Mutating a minibinder against dephospho-CoA kinase

An isoleucine near the C terminus of bacterial dephospho-CoA kinase marks this site. It lies on a helix that also carries several acidic side chains, and our 72-residue helical minibinder starts out against that helix and the neighbouring loops and strands.

Target: MIIGVAGLNGAGKGEVIKLLEAKGFVAMSLSDVIRDVLRAQGLDESRERMIEAGRVLRAEGGPSVLGERMLAKMDPAGDYAVDSVRHPAEVEPLRGDGRPFLLLWVDANESVRFDRMRARGRVGDPETLEELRILEARELGSANPAAQQLNAVQEISDRVLKNDAGIDVLSAALDEALTSVIAS

Starting binder: QAESPAERLATDRFIEKALRFLRRLLRGPYDDRDARKLRLLFRILKNDRRYRRHKNYAEIMRLIREVARRRR

In silico complex, binder last:
């Protein structure tokens, strides 16, 4: 089975990945496809280099190249939790693999996301709710087709996992989503 | 750790849907996609104490083996 995990910063995607790892899924990141290219070239993994390498990969291999390269690294018999899903074209090859597939949108209320980001205190995180709204508007959708398209990823998601309450509620919602694929 | 009411309800629902799925596979032929789902179901059930403690765990594991045997 392949499970894609997407959502806004502070929604709790990392918690979902940990829950899936506890079930025996192997975690993989679409960003690591790009990092592997940079490492092979002896280049740093700065934001600017990651963006440029991603553009070059897509120019050479098409819009789905990250998903295609990720599939090539998978064991055909394996079960995977795929992190860093940010564009619909990344999903297409994973969904078309023939394994059971599920794209999860991890969601939390704006105030919950803001509070979680404030608590972690990362450099560049928004300091006000208005700053968060501006940042998220860019991440959800851009006029540039090469930019992040989280709004479009949300639209093609198979399930929404609400993460406003606690880990026990999130774990229950994940199990329900998994049964929807298994039982179909 | 004690299982919350929400986790208990989700466990009961998962077990119910798993039984329904297994009974469907016993009724007729199933393909390679169903076989992958069956293996995944086995792994999920085996690796989680919530399912191992469920009153229907032994029955579900027996049905999984029966379905797997039919494919041969």
């Amino acid at each position: 089975m392949i499970i894609g995990v997407a959502g806004l910063n502070g929604a709790g995607k990392g918690e979902v990945i940990k829950l899936l790892e506890a079930k025996g899924f192997v975690a993989m990141s679409l960003s690591d496809v790009i990092r592997d290219v940079l490492r092979a070239q002896g280049l740093d993994e700065s934001r600017e280099r990651m963006i440029e390498a991603g553009r070059v990969l897509r120019a050479e291999g098409g819009p789905s190249v990250l998903g295609e390269r990720m599939l090539a690294k998978m064991d055909p018999a394996g079960d995977y939790a795929v992190d860093s899903v940010r564009h619909p074209a990344e999903v297409e090859p994973l969904r078309g693999d023939g394994r059971p597939f599920l794209l999860l949108w991890v969601d939390a209320n704006e105030s919950v996301r803001f509070d979680r980001m404030r608590a972690r205190g990362r450099v560049g995180d928004p300091e006000t709710l208005e700053e968060l709204r501006i940042l998220e508007a860019r991440e959800l959708g851009s006029a540039n087709p090469a930019a992040q398209q989280l709004n479009a990823v949300q639209e093609i998601s198979d399930r929404v996992l609400k993460n406003d309450a606690g880990i026990d509620v999130l774990s229950a919602a994940l199990d329900e989503a998994l049964t929807s694929v298994i039982a179909s | 750790q004690a299982e919350s009411p929400a986790e208990r309800l989700a466990t009961d629902r998962f077990i119910e849907k798993a039984l329904r799925f297994l009974r469907r596979l016993l009724r007729g032929p199933y393909d390679d996609r169903d076989a992958r789902k069956l293996r995944l179901l086995f792994r999920i059930l085996k690796n989680d104490r919530r399912y191992r403690r469920h009153k229907n765990y032994a029955e579900i594991m027996r049905l999984i083996r029966e379905v797997a045997r039919r494919r041969r």

All structures and outcomes here are computed, not measured, and may be mistaken. Each mutant is built from, and compared with, the best binder so far, called the working design. Mutated positions always belong to the binder.

1. We change F to R at position 14 and R to H at position 43. F14, in helix 1, rests on the target's D175 and T179, while R43, in helix 2, touches G24 and forms a salt bridge with D79. This mutant is predicted to be a weaker binder than the working design. It has no reliable modelled pose, so we cannot tell which mutation matters.

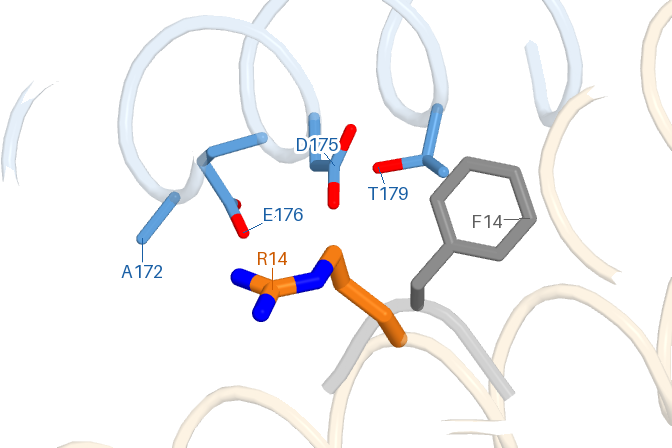
F to R at position 14 near the target's A172, D175, E176 and T179, with the old side chain gray, the new one orange and target residues blue. Throughout, dashed lines are the polar contacts of just the one model drawn; the text goes by what most predictions agree on, which may be fewer bonds.

2. Next come K to Y at position 37 and Y to D at position 51. K37 touches the target's P100 and I182 and hydrogen-bonds to nearby backbone; Y51, in helix 3, hydrogen-bonds to D175. Predicted affinity decreases sharply. The pose is again uncertain, though an aspartate near the target's D175 could plausibly be repelled.

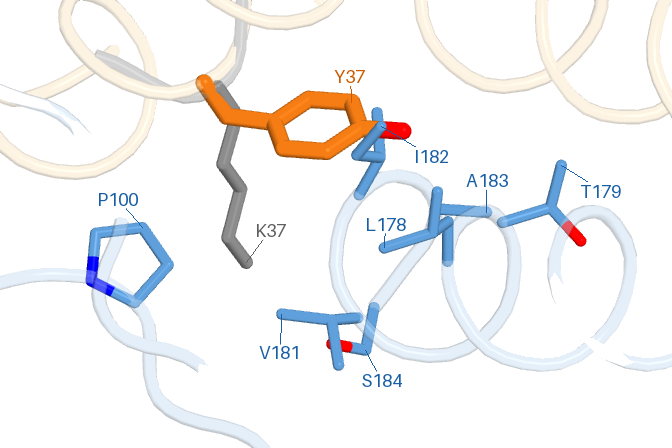
K to Y at position 37, overlaid on the earlier design's pose, near the target's P100 and L178 through S184.

3. We try A to E at position 6 and F to V at position 14. A6 only grazes the target's A172, and F14 lies on D175 and T179. The predicted outcome is a large gain, and this becomes the working design. E6 just brushes the target's V169, while V14 meets D175, E176 and T179. Binder residues R13, K17 and R24 make new contacts with the target's E176, S180 and A183, respectively. A smaller residue at 14 may let helix 1 settle better, although neither mutation is tested alone.

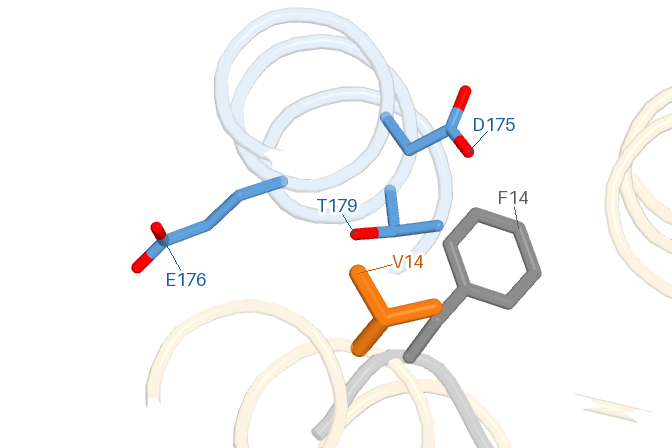
F to V at position 14, with the target's D175, E176 and T179.

4. This mutant has E to S at position 7 and K to Y at position 37. E7 sits against the target's similarly charged D168; K37 touches P100 and I182 and bonds to the S184 backbone. It is expected to perform on a par with the working design, which we keep. S7 and Y37 hydrogen-bond to the target's backbone at D168 and V181, but binder K17 loses its polar contacts, perhaps offsetting them. Since Y37 is tolerated here, D51 becomes the likelier cause in mutant 2.

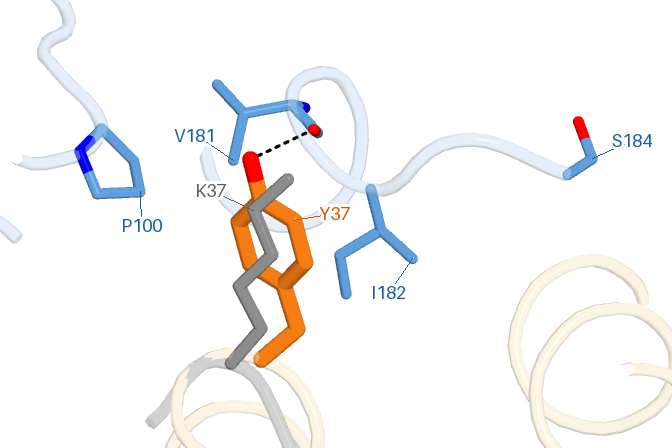
K to Y at position 37, with the target's P100, V181, I182 and S184.

5. We change R to M at position 24 and L to F at position 40. R24 hydrogen-bonds to the target's backbone at A183 and S184, and L40 nestles among M1, F25 and I182. The mutant is predicted to bind far less tightly. M24 finds no lasting partner. F40 keeps the leucine's neighbours and adds the target's L178, yet helix 1 loses contacts, so the larger ring may be shifting the binder.

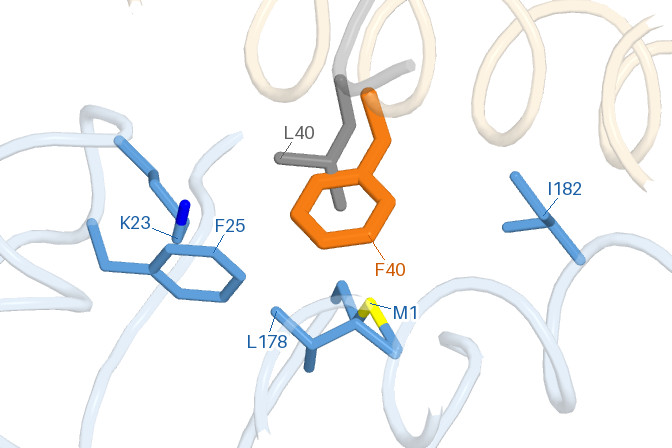
L to F at position 40, with the target's M1, K23, F25, L178 and I182.

6. Now we make K to L at position 37 and L to Y at position 41. Both original residues touch the target's I182, with K37 also reaching P100 and S184. Computed affinity trails that of the working design by a wide margin. L37 retains only I182, and Y41 spreads onto T179, which binder V14 no longer touches. The bulky tyrosine may crowd the space between the helices.

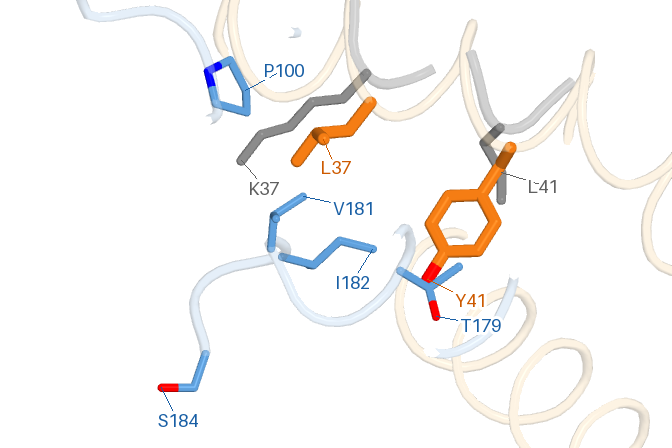
K to L at position 37 and L to Y at position 41, with the target's P100, T179, V181, I182 and S184.

7. We introduce E to Q at position 7 and D to E at position 48. E7 lies against the target's D168, and D48, in a loop, is near D175. The result is predicted to be an equivalent binder and is not carried forward. Q7 touches the target's D168 and V169, and E48 hydrogen-bonds to S171 while remaining near D175. Relieving the charge repulsion at position 7 brings no evident benefit in this pairing.

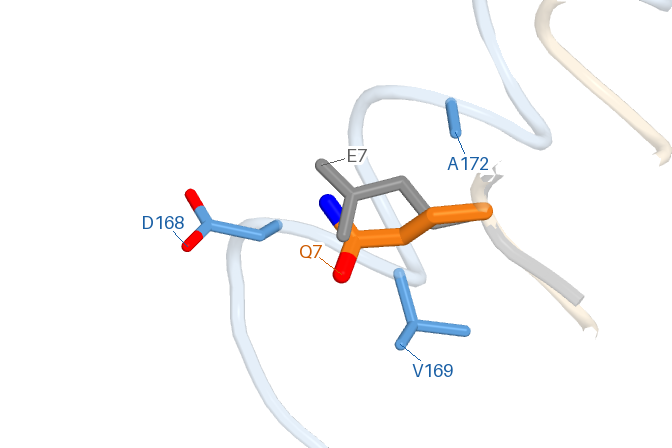
E to Q at position 7, with the target's D168, V169 and A172.

8. The mutations are K to E at position 17 and R to A at position 50. K17 pairs with the target's E176 and contacts T179 and S180; R50 pairs with D175 and contacts D168, S171 and A172. Predicted affinity is maintained, and the working design stays. E17 keeps only T179, and A50 has no persistent contact. These salt bridges may contribute little, as often happens when water competes for exposed charges.

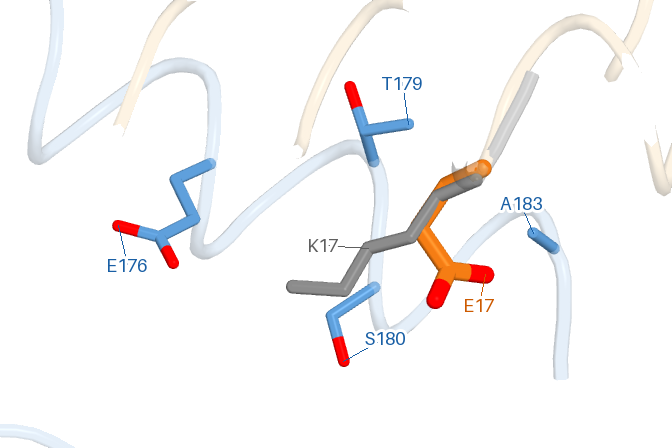
K to E at position 17, with the target's E176, T179, S180 and A183.

9. We make L to E at position 40 and N to R at position 47. L40 fits against the target's M1, F25 and I182, whereas N47 scarcely reaches A22. The computed outcome is a large loss. R47 lies along the target's K23, and E40 leaves F25 and approaches the acidic D79. Binder F21 also loses I182. A charge in this nonpolar patch is probably costly, though R47 may contribute.

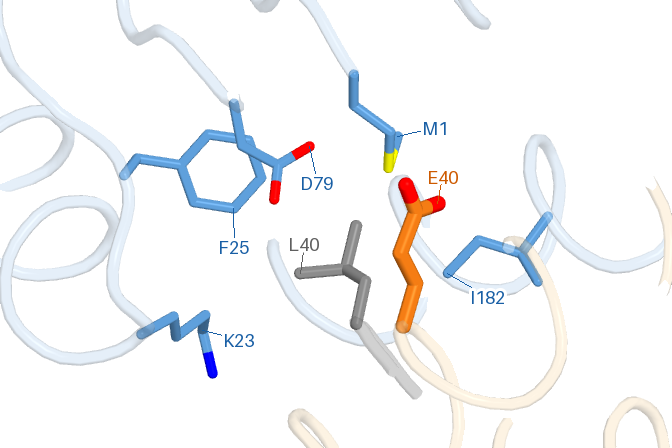
L to E at position 40, with the target's M1, K23, F25, D79 and I182.

10. Here we pair L to R at position 40 with Y to T at position 51. L40 occupies the same nonpolar patch, and Y51 leans on and hydrogen-bonds to the target's D175. This form is expected to perform far worse than the working design. T51 hardly reaches D175. R40 gains a salt bridge with the target's D79 but gives up F25, suggesting that charge pairing cannot replace the leucine's fit.

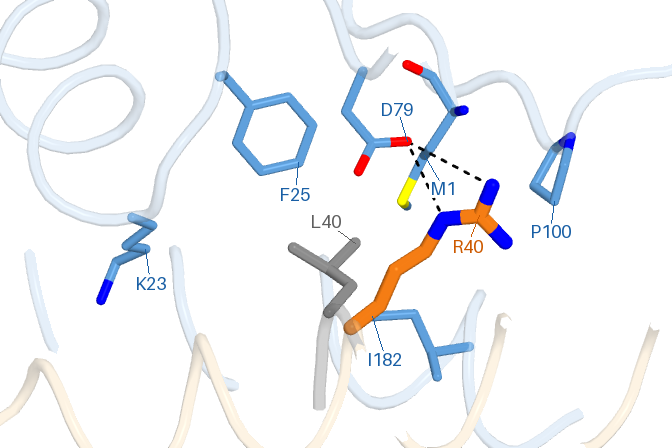
L to R at position 40, with the target's M1, K23, F25, D79, P100 and I182.

11. We try K to Y at position 17 and K to V at position 37. K17 contacts the target's E176, T179 and S180, and K37 contacts P100, I182 and S184. The mutant is predicted to bind as tightly as the working design, which is retained. Y17 still covers T179 and S180, and V37 touches only I182. Neither lysine seems essential, which points toward Y41 in mutant 6.

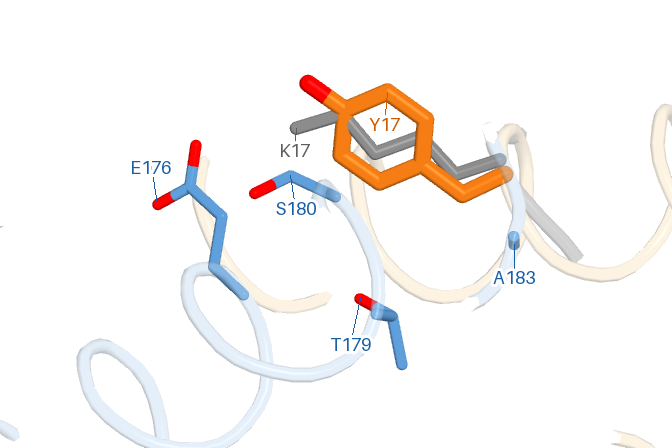
K to Y at position 17, with the target's E176, T179, S180 and A183.

12. Next are R to Y at position 24 and R to S at position 50. R24 bonds to the target's C-terminal backbone, and R50 spans D168, S171, A172 and D175. Modelled affinity roughly equals that of the working design, so we keep neither mutation. Neither new residue holds on to the target. Both arginines thus appear dispensable, making F40 the main suspect in mutant 5.

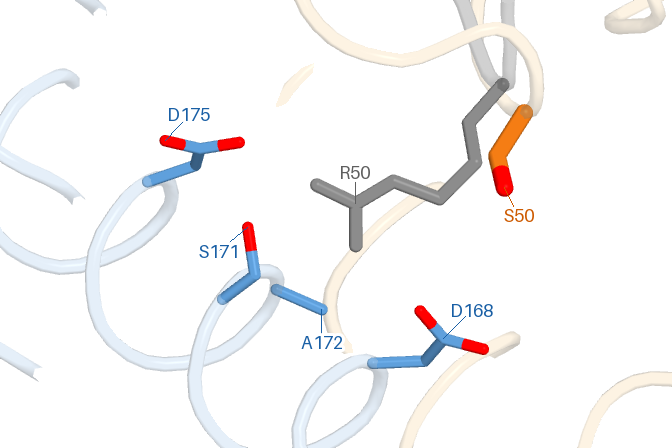
R to S at position 50, with the target's D168, S171, A172 and D175.

13. We combine E to F at position 7 with L to F at position 40. E7 touches the target's D168, and L40 touches M1, F25 and I182. This mutant is predicted to be a much weaker binder. F7 reaches D168 and A172, and F40 keeps the leucine's partners, while binder V14 and R24 lose contacts. The recurring loss with F40 suggests that shape matters here as well as hydrophobicity.

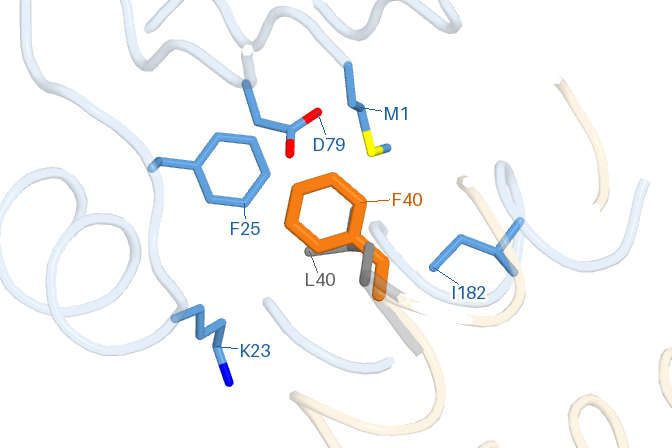
L to F at position 40, with the target's M1, K23, F25, D79 and I182.

14. We change V to R at position 14 and I to F at position 44. V14 sits on the target's D175, E176 and T179, and I44, in helix 2, on D175 and L178. Predicted affinity decreases steeply. R14 adds a salt bridge with E176, but F44 abandons its partners for the target's K23, and binder E7 and A10 lose contacts. Either larger side chain could be disturbing the fit.

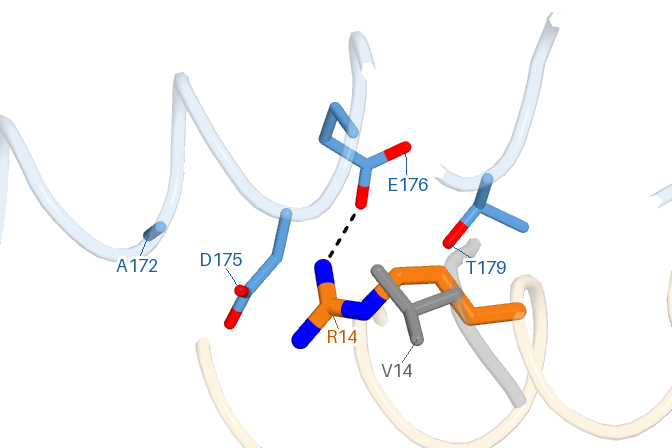
V to R at position 14, with the target's A172, D175, E176 and T179.

15. This mutant carries A to P at position 10 and R to D at position 13. A10 touches the target's A172, and R13 forms a salt bridge with E176. The predicted outcome is a loss. P10 still meets A172, but D13 now faces E176 with the same charge. Repulsion is one likely cause; another is that proline, lacking a backbone NH, disrupts helix 1.

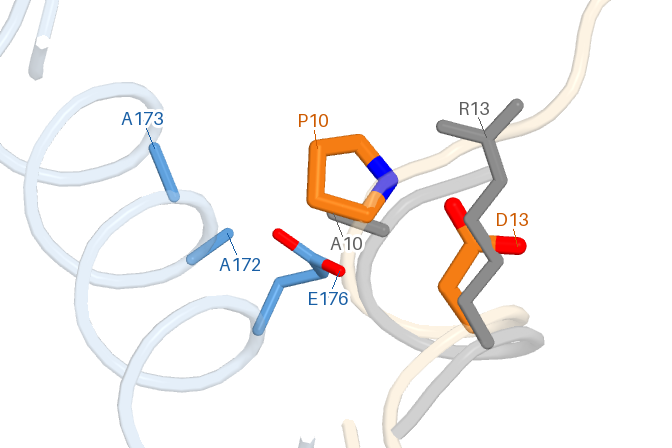
A to P at position 10 and R to D at position 13, with the target's A172, A173 and E176.

16. We make A to H at position 10 and N to S at position 47. A10 rests on the target's A172, and N47 only skims A22. This form is expected to perform better and becomes the working design. H10 covers the target's A172 and A173 and hydrogen-bonds to E176, while S47 hydrogen-bonds to K23. The small alanines probably leave room for a ring, but either mutation could account for the gain.

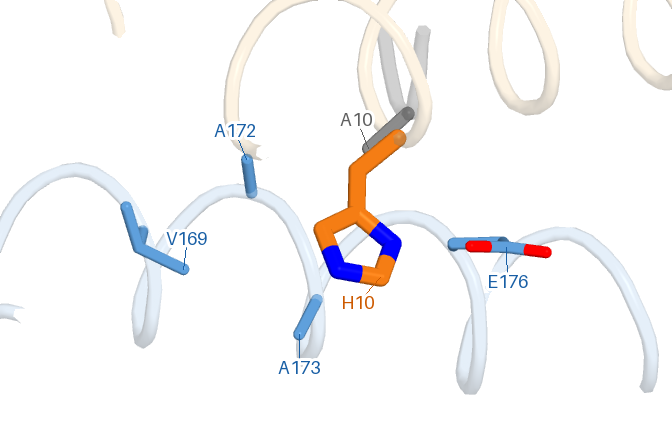
A to H at position 10, with the target's V169, A172, A173 and E176.

17. We try R to A at position 50 and Y to T at position 51. R50 now pairs with the target's D168 and touches A172, and Y51 bonds to D175. The mutant is predicted to bind about as tightly, leaving the working design unchanged. Both positions largely let go of the target, while binder D48 finds S171. These helix 3 contacts seem optional, which shifts suspicion in mutant 10 toward R40.

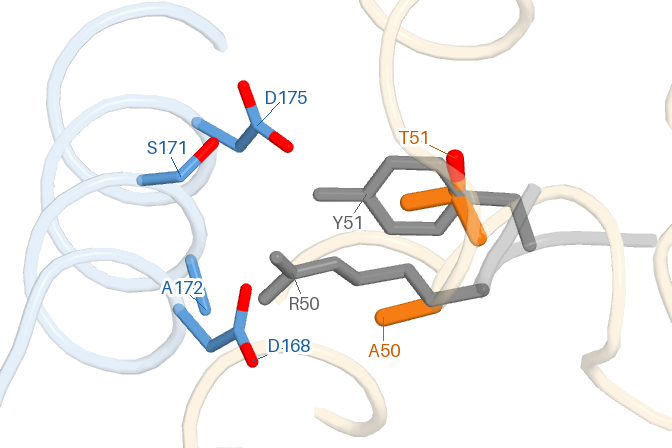
R to A at position 50 and Y to T at position 51, with the target's D168, S171, A172 and D175.

18. We introduce E to K at position 7 and L to E at position 40. E7 lies beside the target's D168, and L40 among M1, F25 and I182. Computed affinity trails that of the working design. K7 forms a salt bridge with D168, but binder R50 loses its own. E40 keeps only I182 and sits near D79, so lost nonpolar contact and repulsion probably outweigh any benefit.

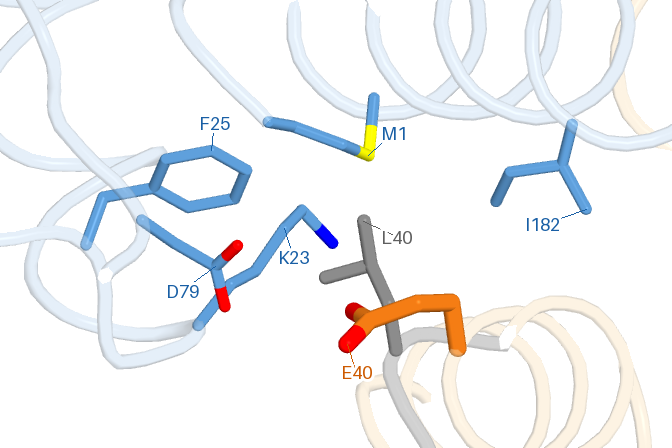
L to E at position 40, with the target's M1, K23, F25, D79 and I182.

The best design overall is mutant 16, with E6, H10, V14 and S47 as its changes from the start. It is predicted to bind far better than the starting binder, with a confidently modelled interface.

Final binder: QAESPEERLHTDRVIEKALRFLRRLLRGPYDDRDARKLRLLFRILKSDRRYRRHKNYAEIMRLIREVARRRR

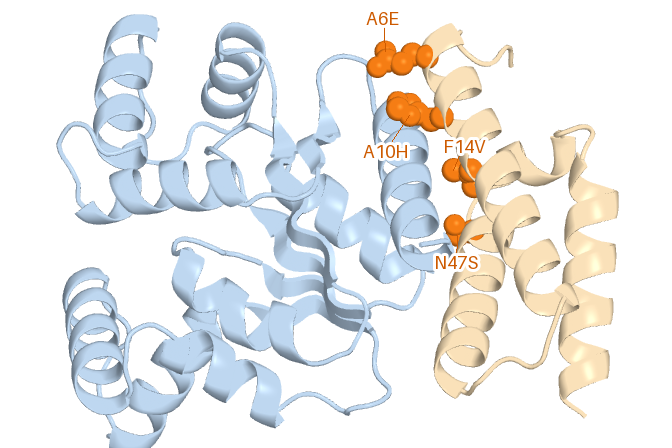
The final complex, with the target pale blue, the binder pale orange and side chains that differ from the start as orange spheres.

The predictions favor a close nonpolar fit around the target's M1, F25, L178 and I182, supplied by binder F21, L40, L41 and I44. Leucine at 40 has the strongest support: every mutant with a ring or charge there fares worse, although each carries a second mutation. Aromatic replacements at 41 and 44 also accompany large predicted losses.

Along the target's helix, the predictions favor compact valine at binder position 14 and histidine at 10 reaching E176, together with serine at 47 beside the target's K23. Binder positions 7, 17, 24, 37 and 50 tolerate substitution, and extra salt bridges are no guarantee of improvement. The changes to avoid, with less certainty because they come in pairs, are arginine at 14, proline at 10, and aspartate at 13 or 51 facing the target's acidic residues.